Scientist: The starting design is an antibody Fv against a bacterial ParE-like toxin domain-containing protein.

Target: MKSSTTQRFRERLAALPERIQREARESYRLFLTAPHSSSLRFKRVNRKRPYYSARVGRNYRVLGMLEDVTINWFWIGPHDEYDRLVAALN

Starting design: VH: EVQLVQSGAEVKKPGSSVKVSCKASGGTLGLDIVSWVRQAPGQGLEWMGGIVSMFGSANYAQKFQGRVTITADESTSTAYMELSSLRSEDTAVYYCARDQFDSLERTISWGQGTLVTVSS VL: NFMLTQPHSVSESPGKTVTISCTRSSGSIGDRSVYWYQQRPGSAPTTVIYRDDERPSGVPDRFSGSIDSSSNSASLTISGLKTEDEADYYCQSFDRSSGEMVFGGGTKLTVL

Folding the sequences together gives this model.
């Protein structure tokens, strides 16, 4: 499974604390080699559209959309913001 | 400087439906959450439901489940709320409210409100 | 599933300070989830505080928000009261599991 990021994602990431940026890079590397690792919590979050989430460190999440064989990551944020977004999915 | 512009006031008969629109200026709705909140005369604010436009899925307050449908059109940056089987107690001002996840300041913007009057 | 309780009304003189409380019935308040709205008669609500204590651009710094964890409450404080501050004020928080906006009952502020 391939992975890419949007410009908006990269802008959001750059605005986060440096520690979170390092944790995001670590999660990205792990996703490339072991996308189903339990620490990533990689899962589908919408039945109608191919939206997926994964964990970054303890308190952050990323959202992506699967297009063909590539996940395109478009959002990163703290877990409480993620919960509000995902609540509208179910 | 996001503005939300809602459709105009409506007068409806009991048993009919109403569809209120909420158009965002300044770009797409994207991941922003658009909620619908109503206010009956002299009453407080009551959440009806919300949608994430990019996902195309909505959630609803249990009170309105089965009578309300919330949708969004990403191409026009417009959210819609349709309330069916109208009763006199549905007379209220209906607001859209947008949580702006993409903004540097994470605030909630409100539309101007749409008065829906249900009378026989 | 929780409720937010506000006083029905408060009043104070121009130039003074008022505090409006918002008490959460269950679960912890705060954690950047509390919002405050001002609604003048006949007008839509506008946001004066978001995420507990932050002000949107254009809101005067005499508006402030705070959390008291010991009483499980939020407060909106308005200093240097002006007659234009006379309005209804609502607190609101999110139910994390459902994404629902939960509103307080509202507080009518009278500036005498």
């Amino acid at each position: 499974m391939k992975s890419s990021t949007t410009q908006r994602f990269r802008e959001r990431l750059a605005a986060l604390p440096e520690r979170i940026q390092r944790e995001a890079r670590e999660s990205y590397r792990l996703f490339l080699t072991a996308p189903h690792s339990s620490s990533l919590r990689f899962k589908r979050v919408n039945r109608k559209r191919p939206y997926y989430s994964a964990r970054v460190g303890r308190n952050y999440r990323v959202l992506g959309m699967l297009e063909d064989v590539t996940i395109n990551w478009f959002w990163i944020g703290p877990h409480d913001e993620y919960d509000r977004l995902v609540a509208a999915l179910n | 400087e996001v503005q939300l512009v809602q459709s105009g006031a409506e007068v409806k008969k009991p048993g009919s439906s109403v569809k209120v629109s909420c158009k965002a200026s300044g770009g797409t709705l994207g991941l922003d959450i658009v909620s619908w909140v109503r206010q009956a005369p002299g009453q407080g604010l009551e959440w009806m439901g919300g949608i994430v436009s990019m996902f195309g899925s909505a959630n609803y307050a249990q009170k309105f489940q089965g009578r309300v449908t919330i949708t969004a059109d990403e191409s026009t940056s417009t959210a819609y709320m349709e309330l069916s089987s109208l009763r006199s107690e549905d007379t209220a001002v209906y607001y859209c409210a947008r949580d702006q996840f993409d903004s540097l300041e994470r605030t909630i913007s409100w539309g101007q409100g749409t008065l829906v009057t249900v009378s026989s | 599933n929780f409720m937010l309780t506000q006083p029905h009304s408060v009043s104070e003189s121009p130039g003074k300070t008022v505090t409006i409380s918002c008490t959460r019935s269950s679960g912890s308040i705060g954690d950047r989830s509390v919002y405050w709205y001002q609604q003048r008669p006949g007008s839509a609500p506008t946001t004066v505080i978001y995420r507990d204590d932050e002000r949107p651009s254009g809101v005067p710094d005499r508006f402030s928000g705070s959390i008291d964890s010991s009483s499980n409450s939020a407060s909106l404080t308005i200093s240097g009261l002006k007659t234009e501050d006379e309005a209804d004020y609502y607190c609101q928080s999110f139910d994390r599991s459902s994404g629902e906006m939960v509103f307080g009952g509202g507080t009518k502020l009278t500036v005498l």

How does it sit?

Colleague: Binder residues carry VH or VL, numbered sequentially along each chain; the rest are the target's. VH Leu31, Ile33, Val52 and Phe55 cover a hydrophobic surface formed by strand residues Tyr51, Phe74 and Trp75 and helical Leu85, Ala88 and Leu89. VH Asp102 pairs with Arg8 and Arg12, VL Arg51 pairs with Glu81, and both chains meet at Arg84. All structures and outcomes here are computed, not measured.

Scientist: Does changing VH phenylalanine 101 to tyrosine, with VH threonine 107 to asparagine, reduce binding?

Colleague: Yes, predicted binding falls. In CDR-H3, VH Phe101 rests against Glu81, Arg84 and Leu85, while VH Thr107 has no stable contact. The added hydroxyl may fit poorly, but the variant has no reliable pose, and either edit could be responsible.

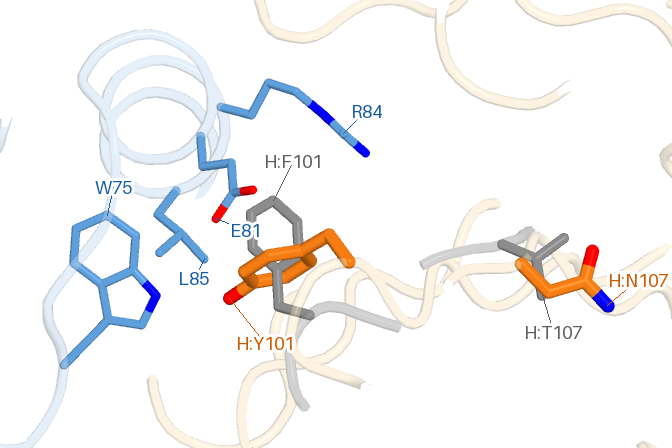
VH phenylalanine 101 to tyrosine and threonine 107 to asparagine near Trp75, Glu81, Arg84 and Leu85, with old side chains gray, new ones orange and target residues blue. Only one of the repeated predictions is pictured each time, with dashes for its possible hydrogen bonds; the text follows the consensus of the predictions, so the two can differ.

Scientist: How would VH leucine 31 to tryptophan, with VL arginine 51 to histidine, change the interaction?

Colleague: It is predicted to weaken greatly. VH Leu31 lies against Phe74 and Trp75, and VL Arg51 forms a salt bridge with Glu81. No dependable pose emerges; tryptophan may crowd the aromatic patch, histidine may lose the charge pairing, or both.

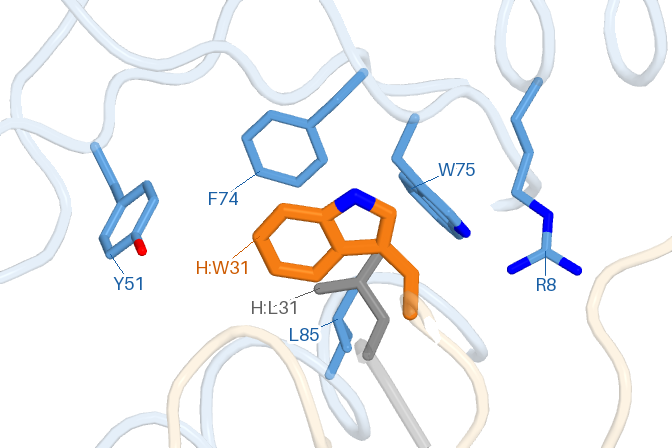
VH leucine 31 to tryptophan near target Tyr51, Phe74 and Trp75.

Scientist: Imagine a variant differing only by VL phenylalanine 94 to aspartate. How would its affinity compare?

Colleague: Predicted affinity is far lower than for the reference, our best design so far. The CDR-L3 ring leans on Arg84. Aspartate could in principle pair with arginine, yet the pose becomes uncertain, suggesting that packing matters more here.

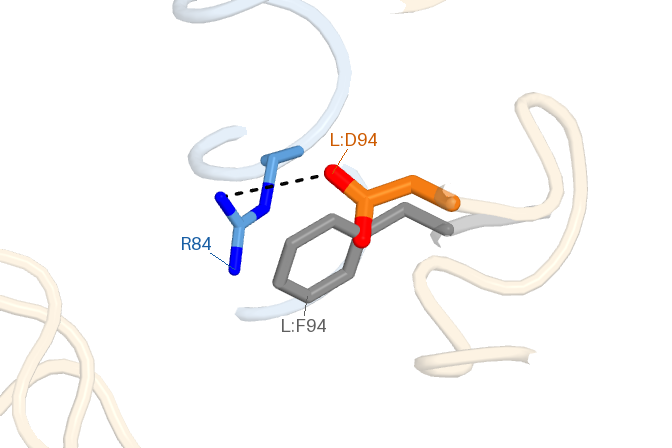
VL phenylalanine 94 to aspartate beside target Arg84.

Scientist: Should I expect VH aspartate 102 to leucine to boost binding?

Colleague: No, expect a steep decline. The aspartate bridges to helical Arg8 and Arg12. Leucine cannot balance either charge, which may explain why the variant finds no convincing placement.

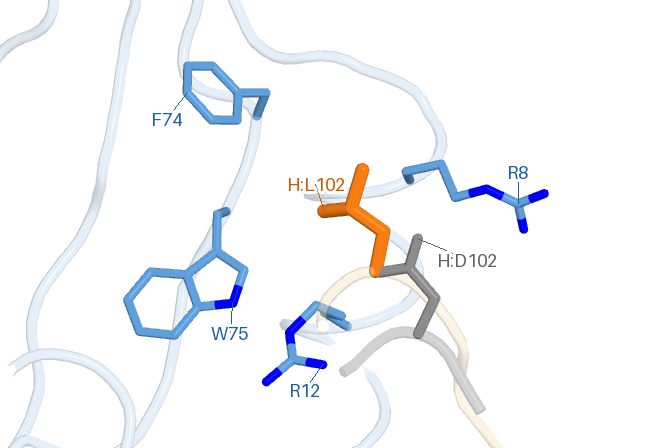
VH aspartate 102 to leucine near target Arg8 and Arg12.

Scientist: Rate VL methionine 101 to glutamate as positive, negative or null for affinity.

Colleague: Strongly positive, by prediction, and it becomes the reference. Methionine makes no lasting contact, whereas glutamate lies against Arg84 and forms a salt bridge, probably anchoring CDR-L3 to the helix. VL Tyr35 also gains a hydrogen bond to Arg84, and CDR-H2 trades some contacts, with VH Phe55 reaching Phe74.

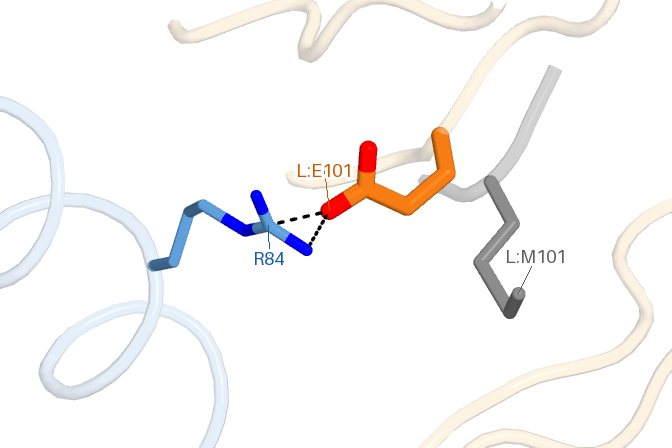
VL methionine 101 to glutamate beside target Arg84.

Scientist: Does VL phenylalanine 94 to glutamate, with VL arginine 96 to alanine, reduce binding?

Colleague: Yes, sharply in the prediction, leaving no trustworthy pose. In the reference, the ring covers Asp83, Arg84 and Ala87, and VL Arg96 pairs with Asp83. The edits remove both ring and positive charge, and the new acid may repel Asp83.

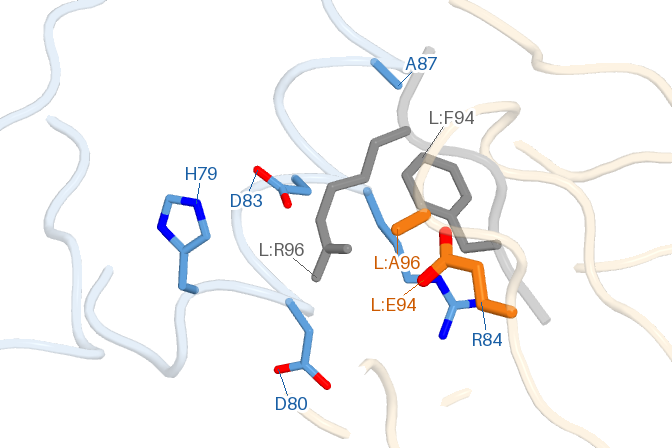
VL phenylalanine 94 to glutamate and arginine 96 to alanine near target Asp83, Arg84 and Ala87.

Scientist: How would VH isoleucine 33 to tyrosine change the interaction?

Colleague: It is expected to weaken it. Isoleucine in CDR-H1 touches Arg84 and Leu85; tyrosine keeps only Arg84. Despite new contacts elsewhere, salt bridges from VH Asp102 to Arg12 and VH Arg106 to Glu81 disappear, so the larger ring may shift the chain.

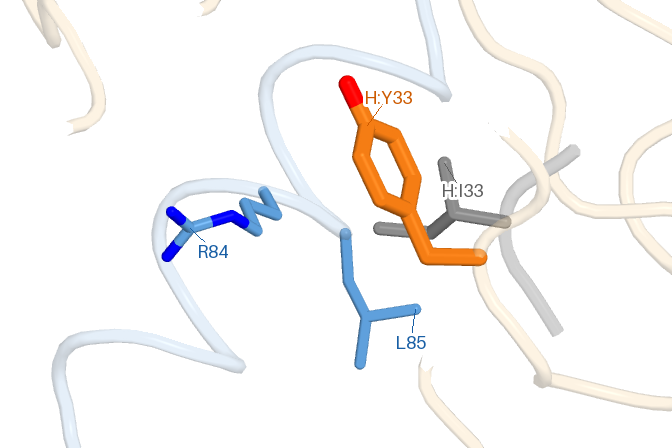
VH isoleucine 33 to tyrosine near target Arg84 and Leu85.

Scientist: Imagine the reference with VH glutamine 100 to leucine and VL arginine 32 to glutamine. How would affinity compare?

Colleague: Modelled affinity is higher, and both edits carry forward. VL Arg32 only grazes Asp80, while glutamine settles against it and hydrogen-bonds to Asp83. VL Ser33 also gains a hydrogen bond to Asp80. The shorter amide may fit these acids better, but the VH edit could contribute too, despite making no stable contact before or after.

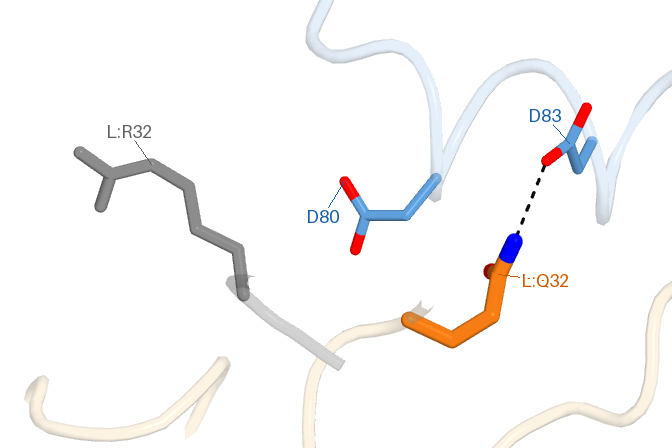
VL arginine 32 to glutamine near target Asp80 and Asp83, with the old binder overlaid on the new pose.

Scientist: Should I expect VH leucine 104 to histidine, with VL serine 33 to threonine, to boost binding?

Colleague: No, expect little change, so the reference stays. Histidine loses leucine's contact with Arg12, while threonine keeps the hydrogen bond to Asp80 and adds packing there. The effects may cancel, or both may be small.

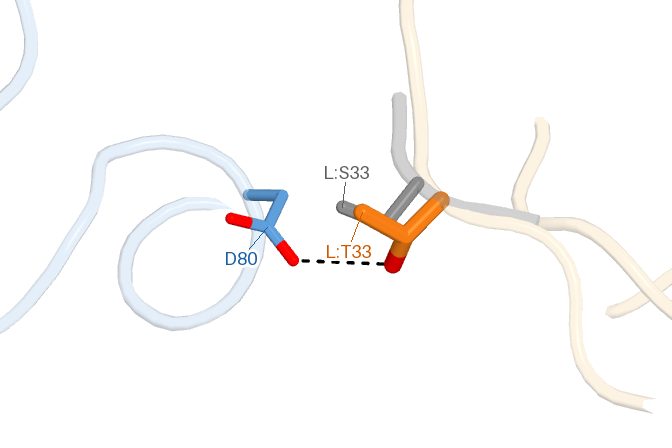
VL serine 33 to threonine beside target Asp80.

Scientist: Rate VL tyrosine 35 to aspartate for affinity.

Colleague: Strongly negative, as computed. The CDR-L1 tyrosine now only brushes Arg84, and aspartate makes no lasting contact, so direct contacts hardly explain the drop. The ring may support the surrounding interface: VL Arg51 loses a salt bridge to Asp80, and VH loses backbone hydrogen bonds to Arg8 and Asn90.

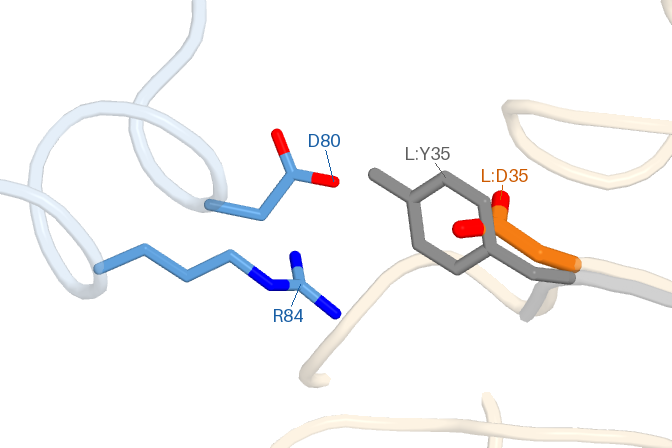
VL tyrosine 35 to aspartate near target Asp80 and Arg84.

Scientist: Does VL tyrosine 35 to phenylalanine reduce binding?

Colleague: No, predicted binding holds, and the reference keeps tyrosine. Both rings skim Arg84. Set beside the aspartate variant, this suggests the ring matters more than its hydroxyl.

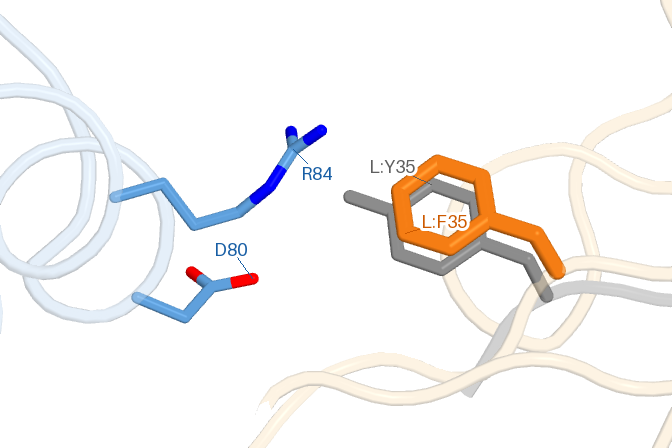
VL tyrosine 35 to phenylalanine near target Asp80 and Arg84.

Scientist: How would VL phenylalanine 94 to tyrosine change the interaction?

Colleague: It would weaken it, according to the prediction. Tyrosine still covers Asp83 and Arg84 but loses Ala87. Together with the acidic replacements, this suggests the site prefers a wholly nonpolar ring.

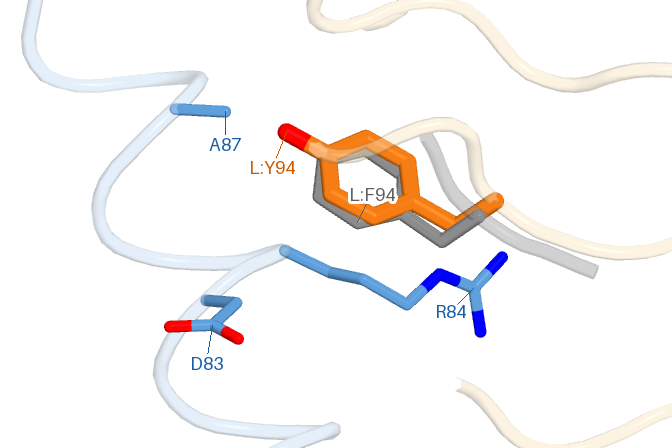
VL phenylalanine 94 to tyrosine near target Asp83, Arg84 and Ala87.

Scientist: Imagine VH phenylalanine 101 to histidine together with VH threonine 107 to aspartate. How would affinity compare?

Colleague: Predicted affinity is higher, making this the reference. Histidine keeps the backbone hydrogen bond to Arg12 and the Leu85 contact, but lies against Trp75 instead of Glu81. A smaller ring may fit better, consistent with the earlier tyrosine variant. VH position 107 has no stable contact either way, but it changes in both variants, so the credit cannot be assigned.

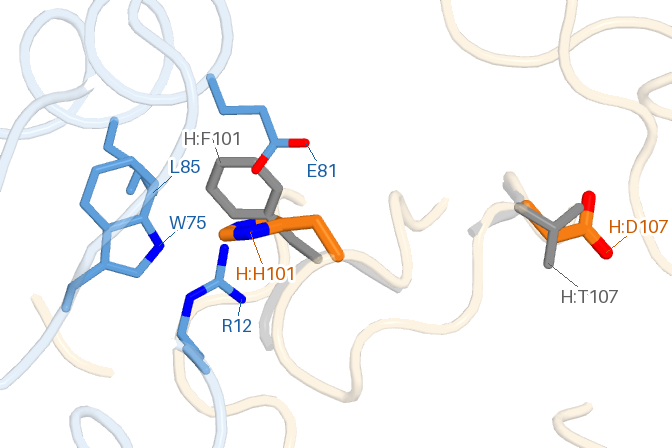
VH phenylalanine 101 to histidine and threonine 107 to aspartate near target Arg12, Trp75, Glu81 and Leu85.

Scientist: Should I expect VH methionine 54 to phenylalanine, with VH aspartate 102 to arginine, to boost binding?

Colleague: No, expect a large decline. Phenylalanine meets Phe74 more fully than methionine does, but arginine forfeits the Arg8 salt bridge and scarcely reaches Arg12. VH His101 also loses Trp75 and Leu85. Repulsion among arginines is plausible, and the earlier leucine variant supports a need for the acid.

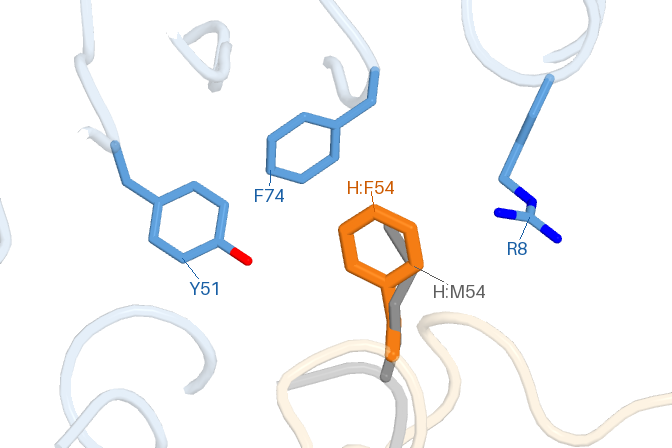
VH methionine 54 to phenylalanine near target Arg8, Tyr51 and Phe74.

Scientist: How do you rate VL serine 33 to leucine?

Colleague: Negative for predicted affinity. Leucine touches Asp80 but cannot keep serine's hydrogen bond, and VL Gln32 loses its packing there. Since the threonine variant holds, a small hydroxyl-bearing residue probably suits this carboxylate.

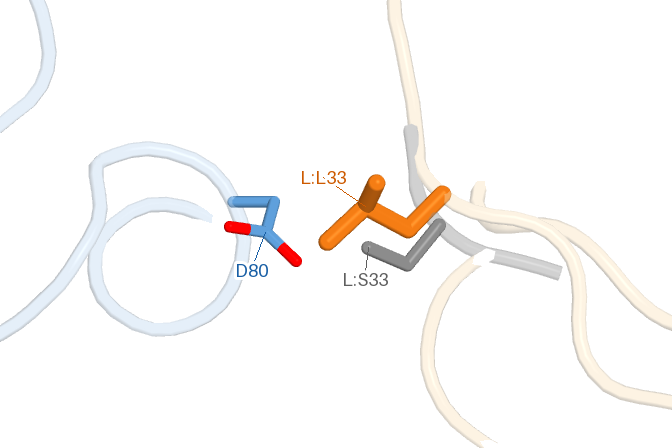
VL serine 33 to leucine beside target Asp80.

Scientist: Does VL serine 93 to asparagine reduce binding?

Colleague: No, modelled binding holds, and the reference is unchanged. Either polar side chain sits at the fringe of Arg84, apparently contributing little.

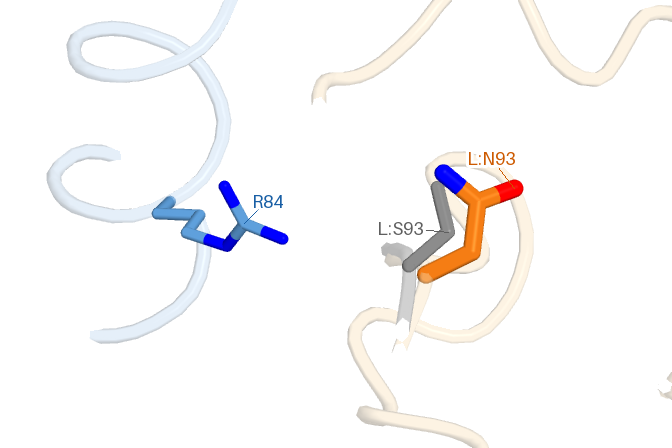
VL serine 93 to asparagine near target Arg84.

Scientist: How would VH glycine 30 to glutamate, with VH isoleucine 33 to glutamine, change the interaction?

Colleague: It is predicted to weaken severely. Glutamate swaps glycine's faint Arg8 contact for a faint one with Phe74. Glutamine hydrogen-bonds to the Arg84 backbone but gives up isoleucine's packing against Arg84 and Leu85, and VH Phe55 loses Phe74. Uncovering Leu85 echoes the tyrosine variant, although replacing glycine could also strain the loop.

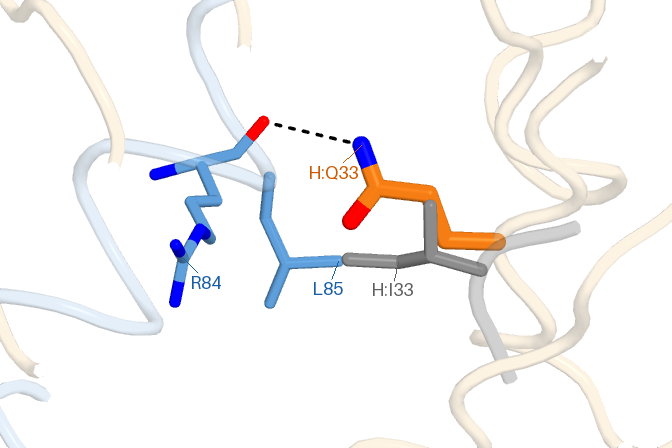
VH isoleucine 33 to glutamine near target Arg84 and Leu85.

Scientist: Which design comes out best?

Colleague: The one combining VH glutamine 100 to leucine, phenylalanine 101 to histidine and threonine 107 to aspartate with VL arginine 32 to glutamine and methionine 101 to glutamate. Its predicted binding is far better than the start's, and its interface is confidently modelled.

Final design: VH: EVQLVQSGAEVKKPGSSVKVSCKASGGTLGLDIVSWVRQAPGQGLEWMGGIVSMFGSANYAQKFQGRVTITADESTSTAYMELSSLRSEDTAVYYCARDLHDSLERDISWGQGTLVTVSS VL: NFMLTQPHSVSESPGKTVTISCTRSSGSIGDQSVYWYQQRPGSAPTTVIYRDDERPSGVPDRFSGSIDSSSNSASLTISGLKTEDEADYYCQSFDRSSGEEVFGGGTKLTVL

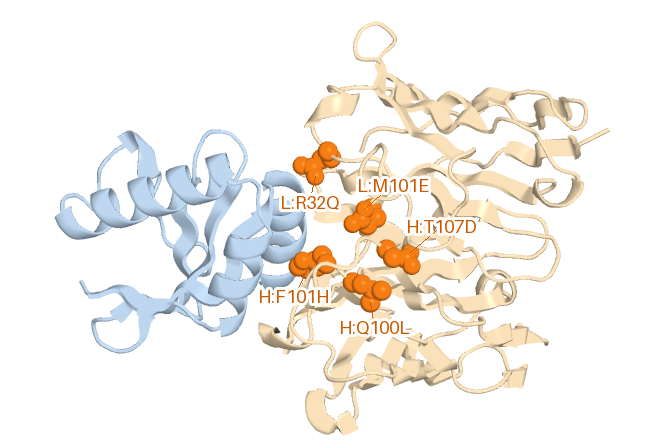
The final complex, with the target pale blue, the binder pale orange and side chains differing from the start as orange spheres.

Scientist: What does this target want from a binder?

Colleague: The predictions favor acids facing its arginines: VL Glu101 at Arg84, the one gain isolated to a single edit, and VH Asp102 at Arg8. Opposite Asp80, Glu81 and Asp83, they favor hydrogen-bonding VL Gln32 and Ser33 alongside positive VL Arg51 and Arg96. Over the hydrophobic surface, they favor aliphatic VH Leu31 and Ile33 and perhaps a compact ring at VH 101, though several of these preferences rest on paired edits. Around Arg84, they favor phenylalanine at VL 94 and an aromatic ring at VL 35.

They disfavor acids in place of those two rings, a bulky or polar residue at VH 33, losing the hydroxyl at VL 33, and removing or reversing the charge at VH 102.